The target is a PaaI family thioesterase from Kallipyga.

Target sequence: MIKEENLRFRINHNNFGLHIGVECEEVGEGYAEASMKIGEDLTNPYRIAQGGSLVSLADATMALALVYLDEAVTTIDISYHFMDSIKEGGTAYCRAEVANEGKKIVTLKAEVSDGEKILGISTATYYRLGRPMLPEGWEEREK

Starting binder, a helical minibinder of 63 residues: MSKEERRASSEELVKRVLKSQKEFREWLKKRGESKEELIAKGQSKKGQKLWREFRKEYRARQR

Computed backbone of the complex, before any changes:
């Protein structure tokens, strides 16, 4: 079940995702969608989205899909396959869902697109740490 | 956009997500299902299939 405090934690305090402009669009139980505008600061010298930025969008989106676990997780691995590019000025969209929910290991998959074509596909595995998603004594930072 | 501005803009999303979750669970009950039972029986794949079906219907109603 998605708890409000866990949802806020993942949306408002993923500082790297916020820095590169990842915007959460939807969160469900084992599902999430996010988007990211390809500004100049995310491009390679050819003004095409740097590959790592698309991987980061996928990573952030898959993490949002895990909010329903109410459990701290850590990334074991992420695989991303680049299939097409997106130019500066475009918007990348990602959808992610849990492919398998194990007792200790959760497997996710994600698809990144520009709304018309697939830019890449991703899979990831996460280890369930057996403790709540919010750290003990966690307080929202003022910024 | 600053971190403060993004946090302020997320409130509408949070409300929508929590509402959608309640609607999904009610939709499951109408079909004779329960998310808790699906988890307890190790039927996460069925649960995700049902979520996808719900999401298609939900998005259709928003149009």
């Amino acid at each position: 079940m998605i708890k409000e405090e866990n949802l806020r934690f993942r949306i408002n305090h993923n500082n790297f995702g916020l820095h590169i402009g990842v915007e959460c669009e939807e969160v469900g139980e084992g599902y999430a969608e996010a988007s990211m505008k390809i500004g100049e600061d995310l491009t390679n010298p050819y003004r095409i989205a740097q590959g790592g930025s698309l991987v980061s969008l996928a990573d952030a989106t898959m993490a949002l899909a895990l909010v329903y676990l109410d459990e701290a997780v850590t990334t074991i691995d992420i695989s991303y396959h680049f299939m097409d590019s997106i130019k500066e000025g475009g918007t990348a969209y990602c959808r992610a869902e849990v492919a398998n929910e194990g007792k200790k290991i959760v497997t996710l998959k994600a698809e990144v697109s520009d709304g018309e074509k697939i830019l890449g596909i991703s899979t990831a595995t996460y280890y369930r740490l057996g403790r709540p998603m919010l750290p003990e004594g966690w307080e929202e930072r003022e910024k | 956009m600053s971190k403060e501005e993004r946090r302020a803009s997320s409130e509408e999303l949070v409300k929508r997500v929590l509402k959608s979750q309640k609607e999904f669970r009610e939709w499951l009950k109408k079909r004779g299902e329960s998310k808790e039972e699906l988890i307890a029986k190790g039927q996460s794949k069925k649960g995700q299939k049902l979520w996808r079906e719900f999401r298609k219907e939900y998005r259709a109603r928003q149009r």

The site spans the target's N-terminus (M1, I2), the following helix (E4 to N12), the strands and turn from E23 to E33, and a strand from E97 to E101. It is rich in glutamate, with hydrophobic surface at I2, L7, I11 and V27.

All structures here are computed, as is every verdict on whether binding rises, falls or holds. Each step mutates the reference, the best binder so far.

## Step 1: positions 17 and 47

The mutations are V to T at position 17, which rests against target I2, L7 and V27, and G to Y at position 47, which has no steady contact. The pair is predicted to strengthen binding and becomes the reference. T17 keeps the same neighbours, while Y47 packs against target E29 and hydrogen-bonds to it. That added contact is the likelier benefit, though neither mutation is tested alone.

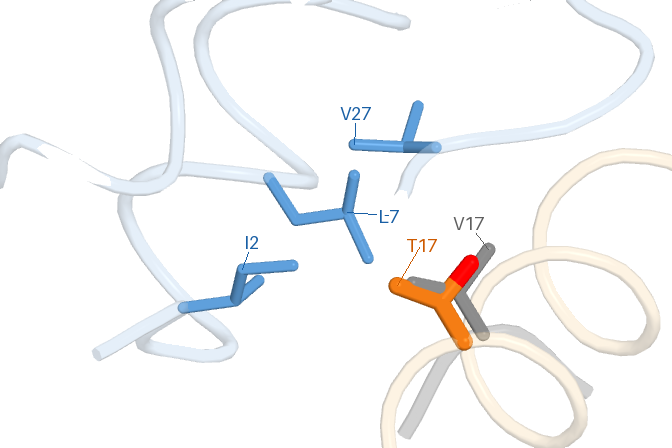
V to T at position 17 beside target I2, L7 and V27, with the old side chain gray, the new one orange and target residues blue. In every panel, a dashed line is a polar contact in that particular model; only those that persist from model to model count as bonds in the text.

## Step 2: positions 21 and 51

Q to A at position 21 changes a residue that touches target M1 and I2 and hydrogen-bonds to the I2 backbone. W to K at position 51 replaces a ring lying on target G28, E29 and Y31. This is a poorer predicted binder and is dropped. A21 touches only I2, and K51 only E29. The lost hydrogen bond and aromatic surface could both contribute.

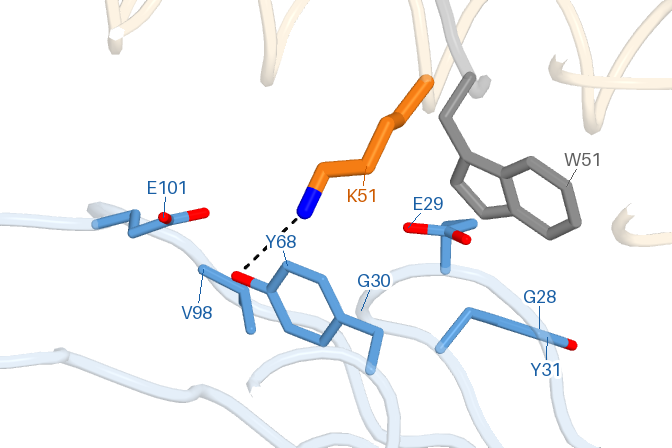
W to K at position 51, with target G28 to Y31, Y68, V98 and E101.

## Step 3: positions 21 and 24

Q to F at position 21 alters the same contact with target M1 and I2, while F to H at position 24 changes a ring against target E29. Predicted binding weakens, so the reference stays. No reliable pose emerges, but phenylalanine cannot supply glutamine's side-chain hydrogen bond, which may matter.

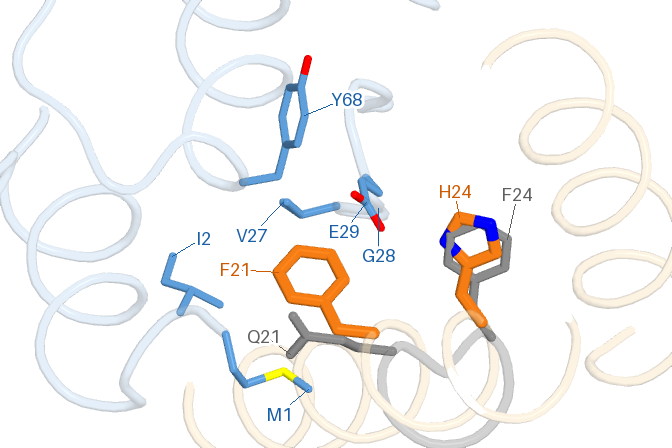
Q to F at position 21 and F to H at position 24, near target M1, I2 and E29.

## Step 4: positions 13 and 45

This step makes L to M at position 13, which contacts target I11 and C24, and K to S at position 45, which grazes target N100. Predicted binding is essentially unchanged, and neither is kept. M13 also reaches target E25 and E26, while S45 has no steady partner. A flexible hydrophobe seems acceptable at 13, without its extra reach bringing an evident gain.

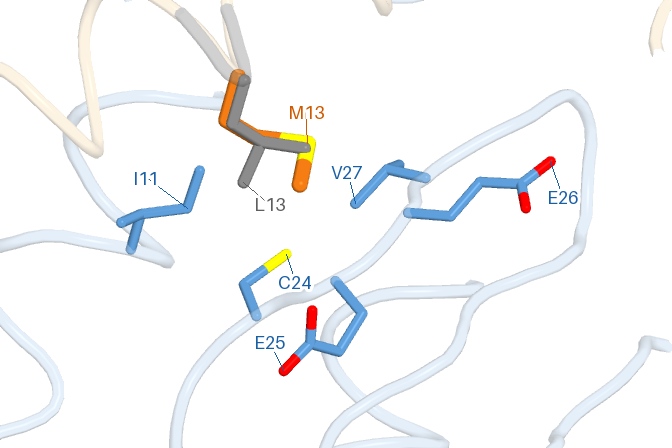
L to M at position 13, with target I11 and C24 to V27.

## Step 5: positions 16 and 24

R to F at position 16 replaces a hydrogen-bond donor to the target's E25 backbone, and F to I at position 24 changes the contact with target E29. The pair is predicted to weaken binding and is discarded. The pose is uncertain, although losing a donor and a positive charge beside this acidic strand is a plausible cost.

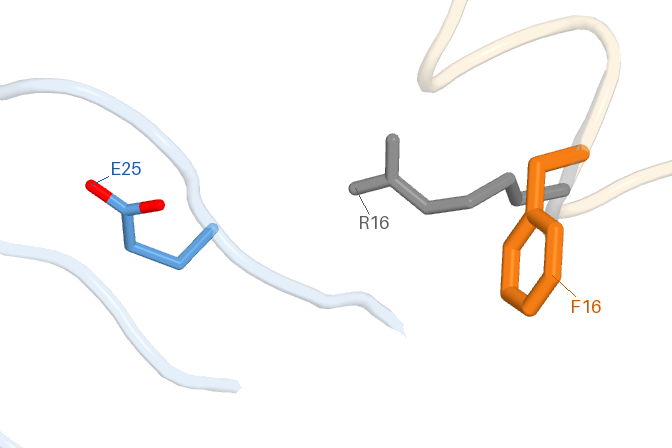
R to F at position 16, with target E25.

## Step 6: positions 6 and 17

The mutations are R to M at position 6, which lies against target L18, and T to M at position 17, amid target I2, L7 and V27. The result is a far poorer predicted binder, and the reference stands. With no dependable pose, the cause is open. Methionine may be too long for a space that accommodates valine and threonine.

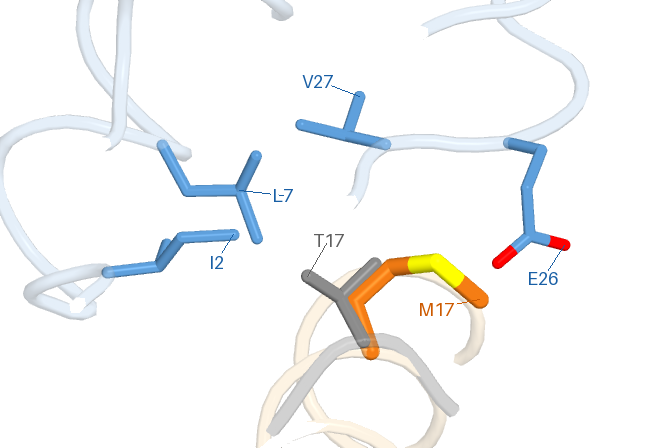
T to M at position 17, with target I2, L7, E26 and V27.

## Step 7: positions 11, 14 and 35

E to Q at position 11 and K to M at position 35 neutralize salt-bridge partners of target R8 and E29, respectively. V to W at position 14 enlarges a residue against target E4, L7 and R8. Together they are predicted to weaken binding and are set aside. The binder cannot be placed with confidence. Crowding by tryptophan is one possibility, lost charge pairing another.

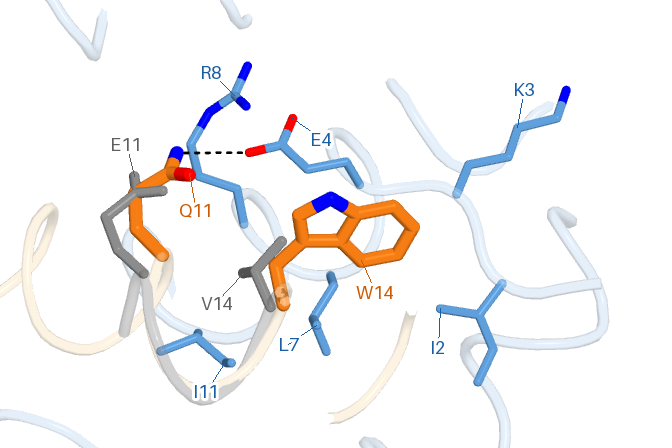
V to W at position 14 and E to Q at position 11, near target E4, L7 and R8.

## Step 8: positions 14, 18 and 35

V to I at position 14 lengthens the side chain facing target E4, L7 and R8. It comes with L to K at position 18, against target E4, and K to Q at position 35, salt-bridged to target E29. Predicted binding holds about level, and the reference is unchanged. I14 keeps its neighbours, K18 forms a salt bridge with E4, and Q35 touches target M1 instead of E29. Binder Q21 loses its backbone hydrogen bond but gains one to E29, so gains and losses may cancel.

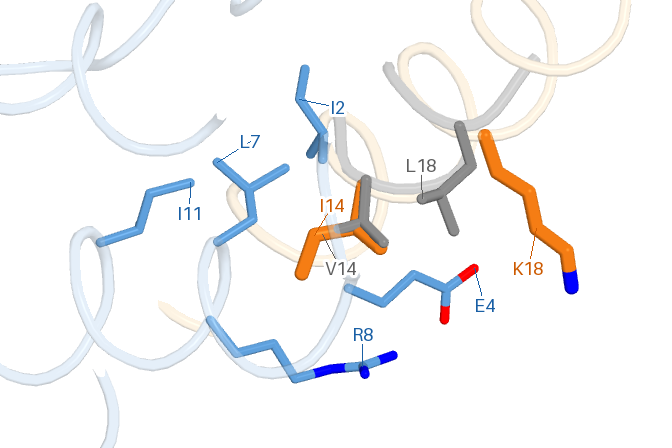
V to I at position 14 and L to K at position 18, near target E4, L7 and R8.

## Step 9: positions 24, 35 and 40

F to W at position 24 and K to V at position 35 change two neighbours of target E29, the lysine being salt-bridged to it. A to S at position 40 changes a residue without a steady contact. This is a much better predicted binder, and it becomes the reference. W24 only brushes E29, V35 packs against it, and S40 meets target E101. Binder R25 now supplies the salt bridge to E29, while Y47 loses its hydrogen bond there. These shifts do not readily explain so large a gain.

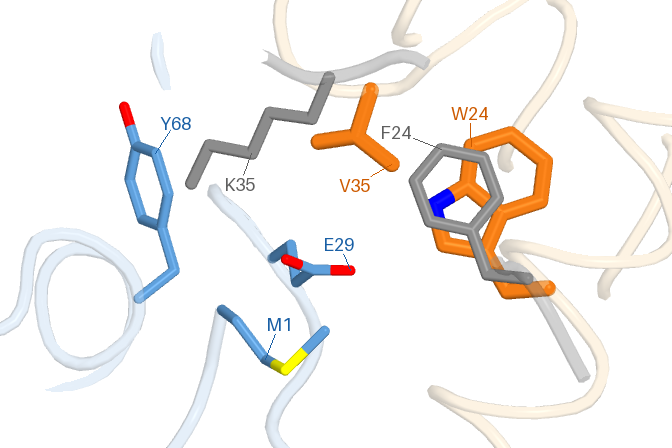
K to V at position 35 and F to W at position 24, with target M1, E29 and Y68.

## Step 10: positions 17, 20 and 40

The mutations are T to V at position 17, against target I2, L7 and V27; S to I at position 20, with no steady contact; and S to A at position 40, against target E101. They are predicted to preserve binding and are not adopted. V17 keeps the same partners, I20 finds none, and A40 skims E101. Since two are reversions, T17 and S40 probably contribute little to the earlier gains.

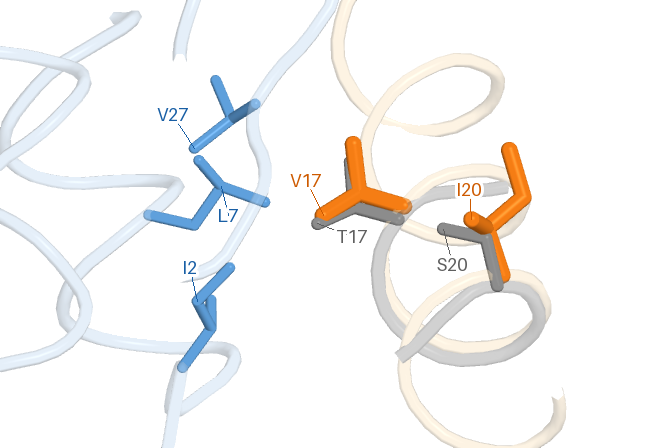
T to V at position 17 and S to I at position 20, with target I2, L7 and V27.

## Step 11: positions 18, 25 and 55

L to F at position 18 changes the contact with target E4. R to Q at position 25 replaces a residue touching target M1 and salt-bridged to E29. R to S at position 55 replaces one that bridges target E26 and E33 and hydrogen-bonds to Y31. Predicted binding falls sharply, and none is retained. No trustworthy pose is available, but removing two arginines from an acidic interface could be costly.

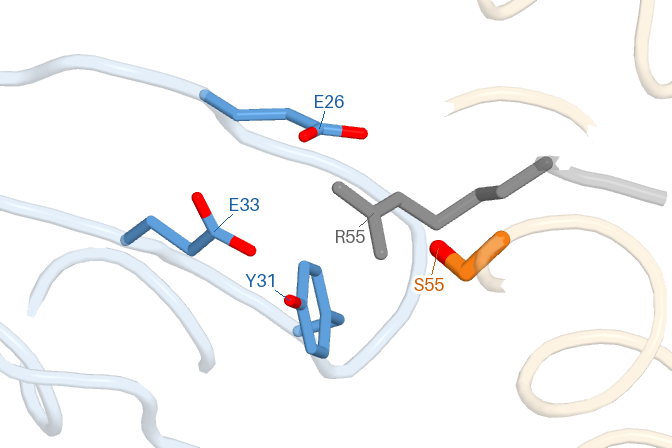
R to S at position 55, with target E26, Y31 and E33.

## Step 12: positions 3, 21 and 40

This step combines K to A at position 3, which touches target E142 and K143; Q to L at position 21, which contacts target M1, I2 and E29; and S to E at position 40, beside target E101. It is predicted to weaken binding greatly and is dropped. A3 loses its contacts, L21 packs without the hydrogen bond to the I2 backbone, and E40 puts a negative charge next to E101. Repulsion and lost polar contacts may compound each other.

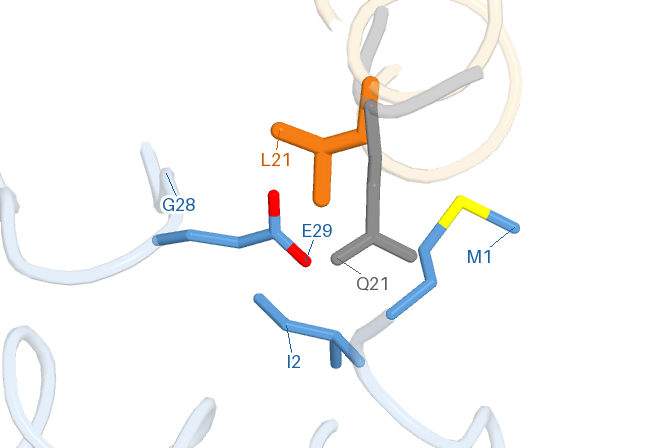
Q to L at position 21, with target M1, I2, G28 and E29.

## Step 13: positions 9, 44 and 55

S to K at position 9 changes a residue with no steady partner. It comes with S to A at position 44, hydrogen-bonded to the target's A99 backbone, and R to Q at position 55, which engages target E26, Y31 and E33. The trio yields a better predicted binder and becomes the reference. K9 forms a salt bridge with target E23, A44 still touches A99, and Q55 hydrogen-bonds to E26. Binder R59 now pairs with E33. The new salt bridges may outweigh those lost, and arginine appears dispensable at 55.

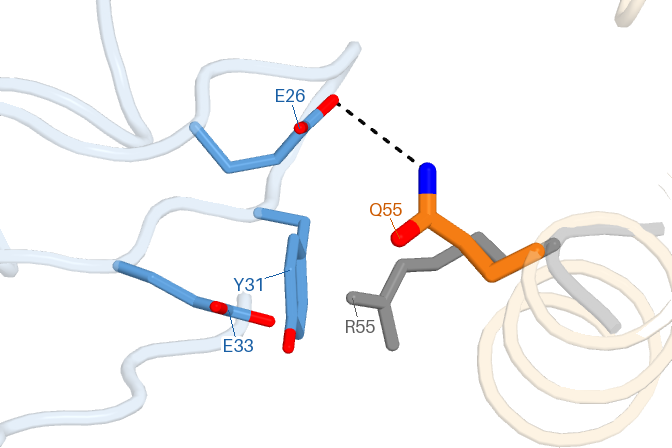
R to Q at position 55, with target E26, Y31 and E33.

## Step 14: positions 14, 25 and 55

The mutations are V to W at position 14, against target E4 and L7; R to N at position 25, which engages target M1 and E29; and Q to N at position 55, hydrogen-bonded to target E26. A much poorer predicted binder results, leaving the reference in place. The pose is unreliable. As in step 7, tryptophan may crowd the target helix, and the short asparagines may not reach their partners.

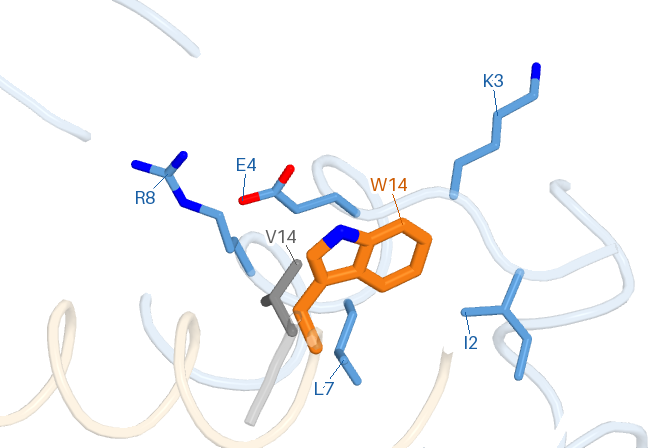
V to W at position 14, near target E4, L7 and R8.

## Step 15: positions 16, 25 and 51

R to K at position 16 changes the donor to the target's E25 backbone, and R to K at position 25 changes the partner of target M1 and E29. W to H at position 51 shrinks the ring on target G28 and Y31. These are predicted to weaken binding substantially and are discarded. K16 loses the hydrogen bond, K25 loses the salt bridge, and H51 touches only E29. Charge alone seems insufficient here, perhaps because lysine lacks arginine's reach and broad bonding group, though the smaller ring may share the blame.

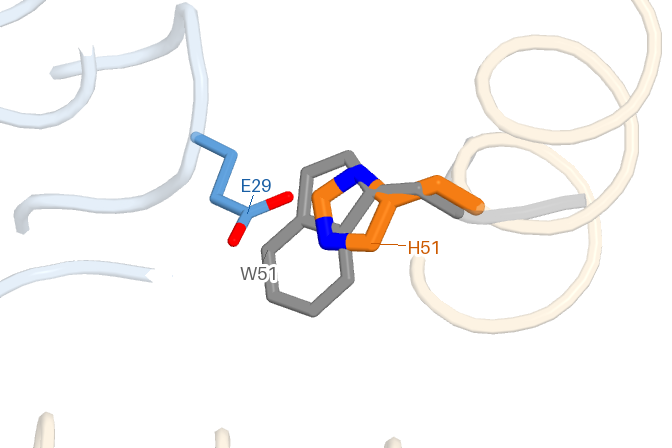
W to H at position 51 beside target E29, with the old binder laid onto the new pose.

## Step 16: positions 51 and 59

W to Q at position 51 replaces the ring on target G28 and Y31, and R to N at position 59 replaces the salt-bridge partner of target E33. Predicted binding weakens, and neither is kept. Q51 hydrogen-bonds to target Y31 and R95 but leaves G28, while N59 has no steady contact. The new bonds apparently fail to repay the lost ring and charge pair.

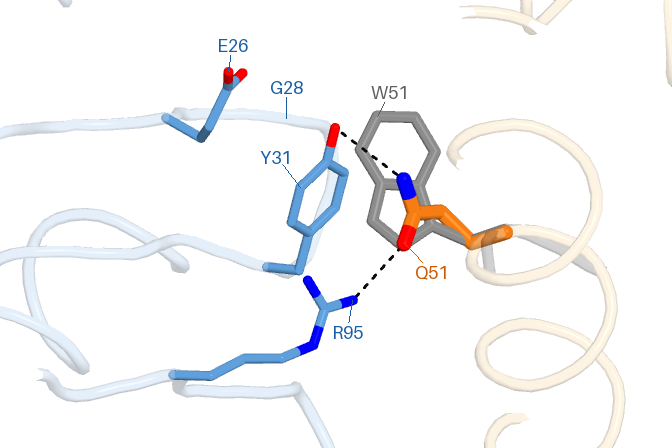
W to Q at position 51, with target E26, G28, Y31 and R95.

## What the target wants

The best design comes from step 13 and carries the mutations of steps 1, 9 and 13. It is a far better predicted binder than the start, with a confidently modelled interface.

Final binder: MSKEERRAKSEELVKRTLKSQKEWREWLKKRGESVEELISKGQAKKYQKLWREFQKEYRARQR

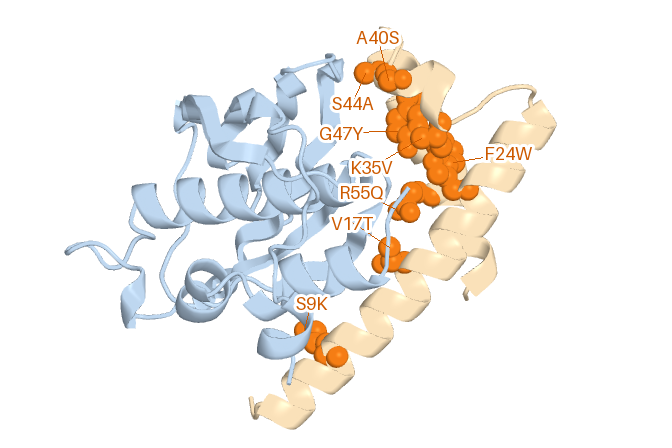
The final complex, with the target pale blue, the binder pale orange and side chains that differ from the start as orange spheres.

Because mutations always come in groups, each positional preference is an inference. On the binder's first helix, the predictions favor compact side chains against target I2, L7 and V27: valine or isoleucine at 14, and threonine or valine at 17. Leucine or methionine suits 13, against target I11 and C24. They also favor Q21 at the target's N-terminus, R16 at its E25 backbone and R25 at its E29.

Around the target's G28 to Y31 turn, the predictions favor binder W51 and Y47, with W24 and V35 as a pair. Target E23, E97 and E33 are met by binder K9, R52 and R59, respectively, while a glutamine at 55 appears sufficient for target E26.

They argue against tryptophan at 14, methionine at 17, nonpolar replacements at 21, a smaller side chain at 51, giving up arginine at 16 or 25 even for lysine, and an acid at 40 facing target E101.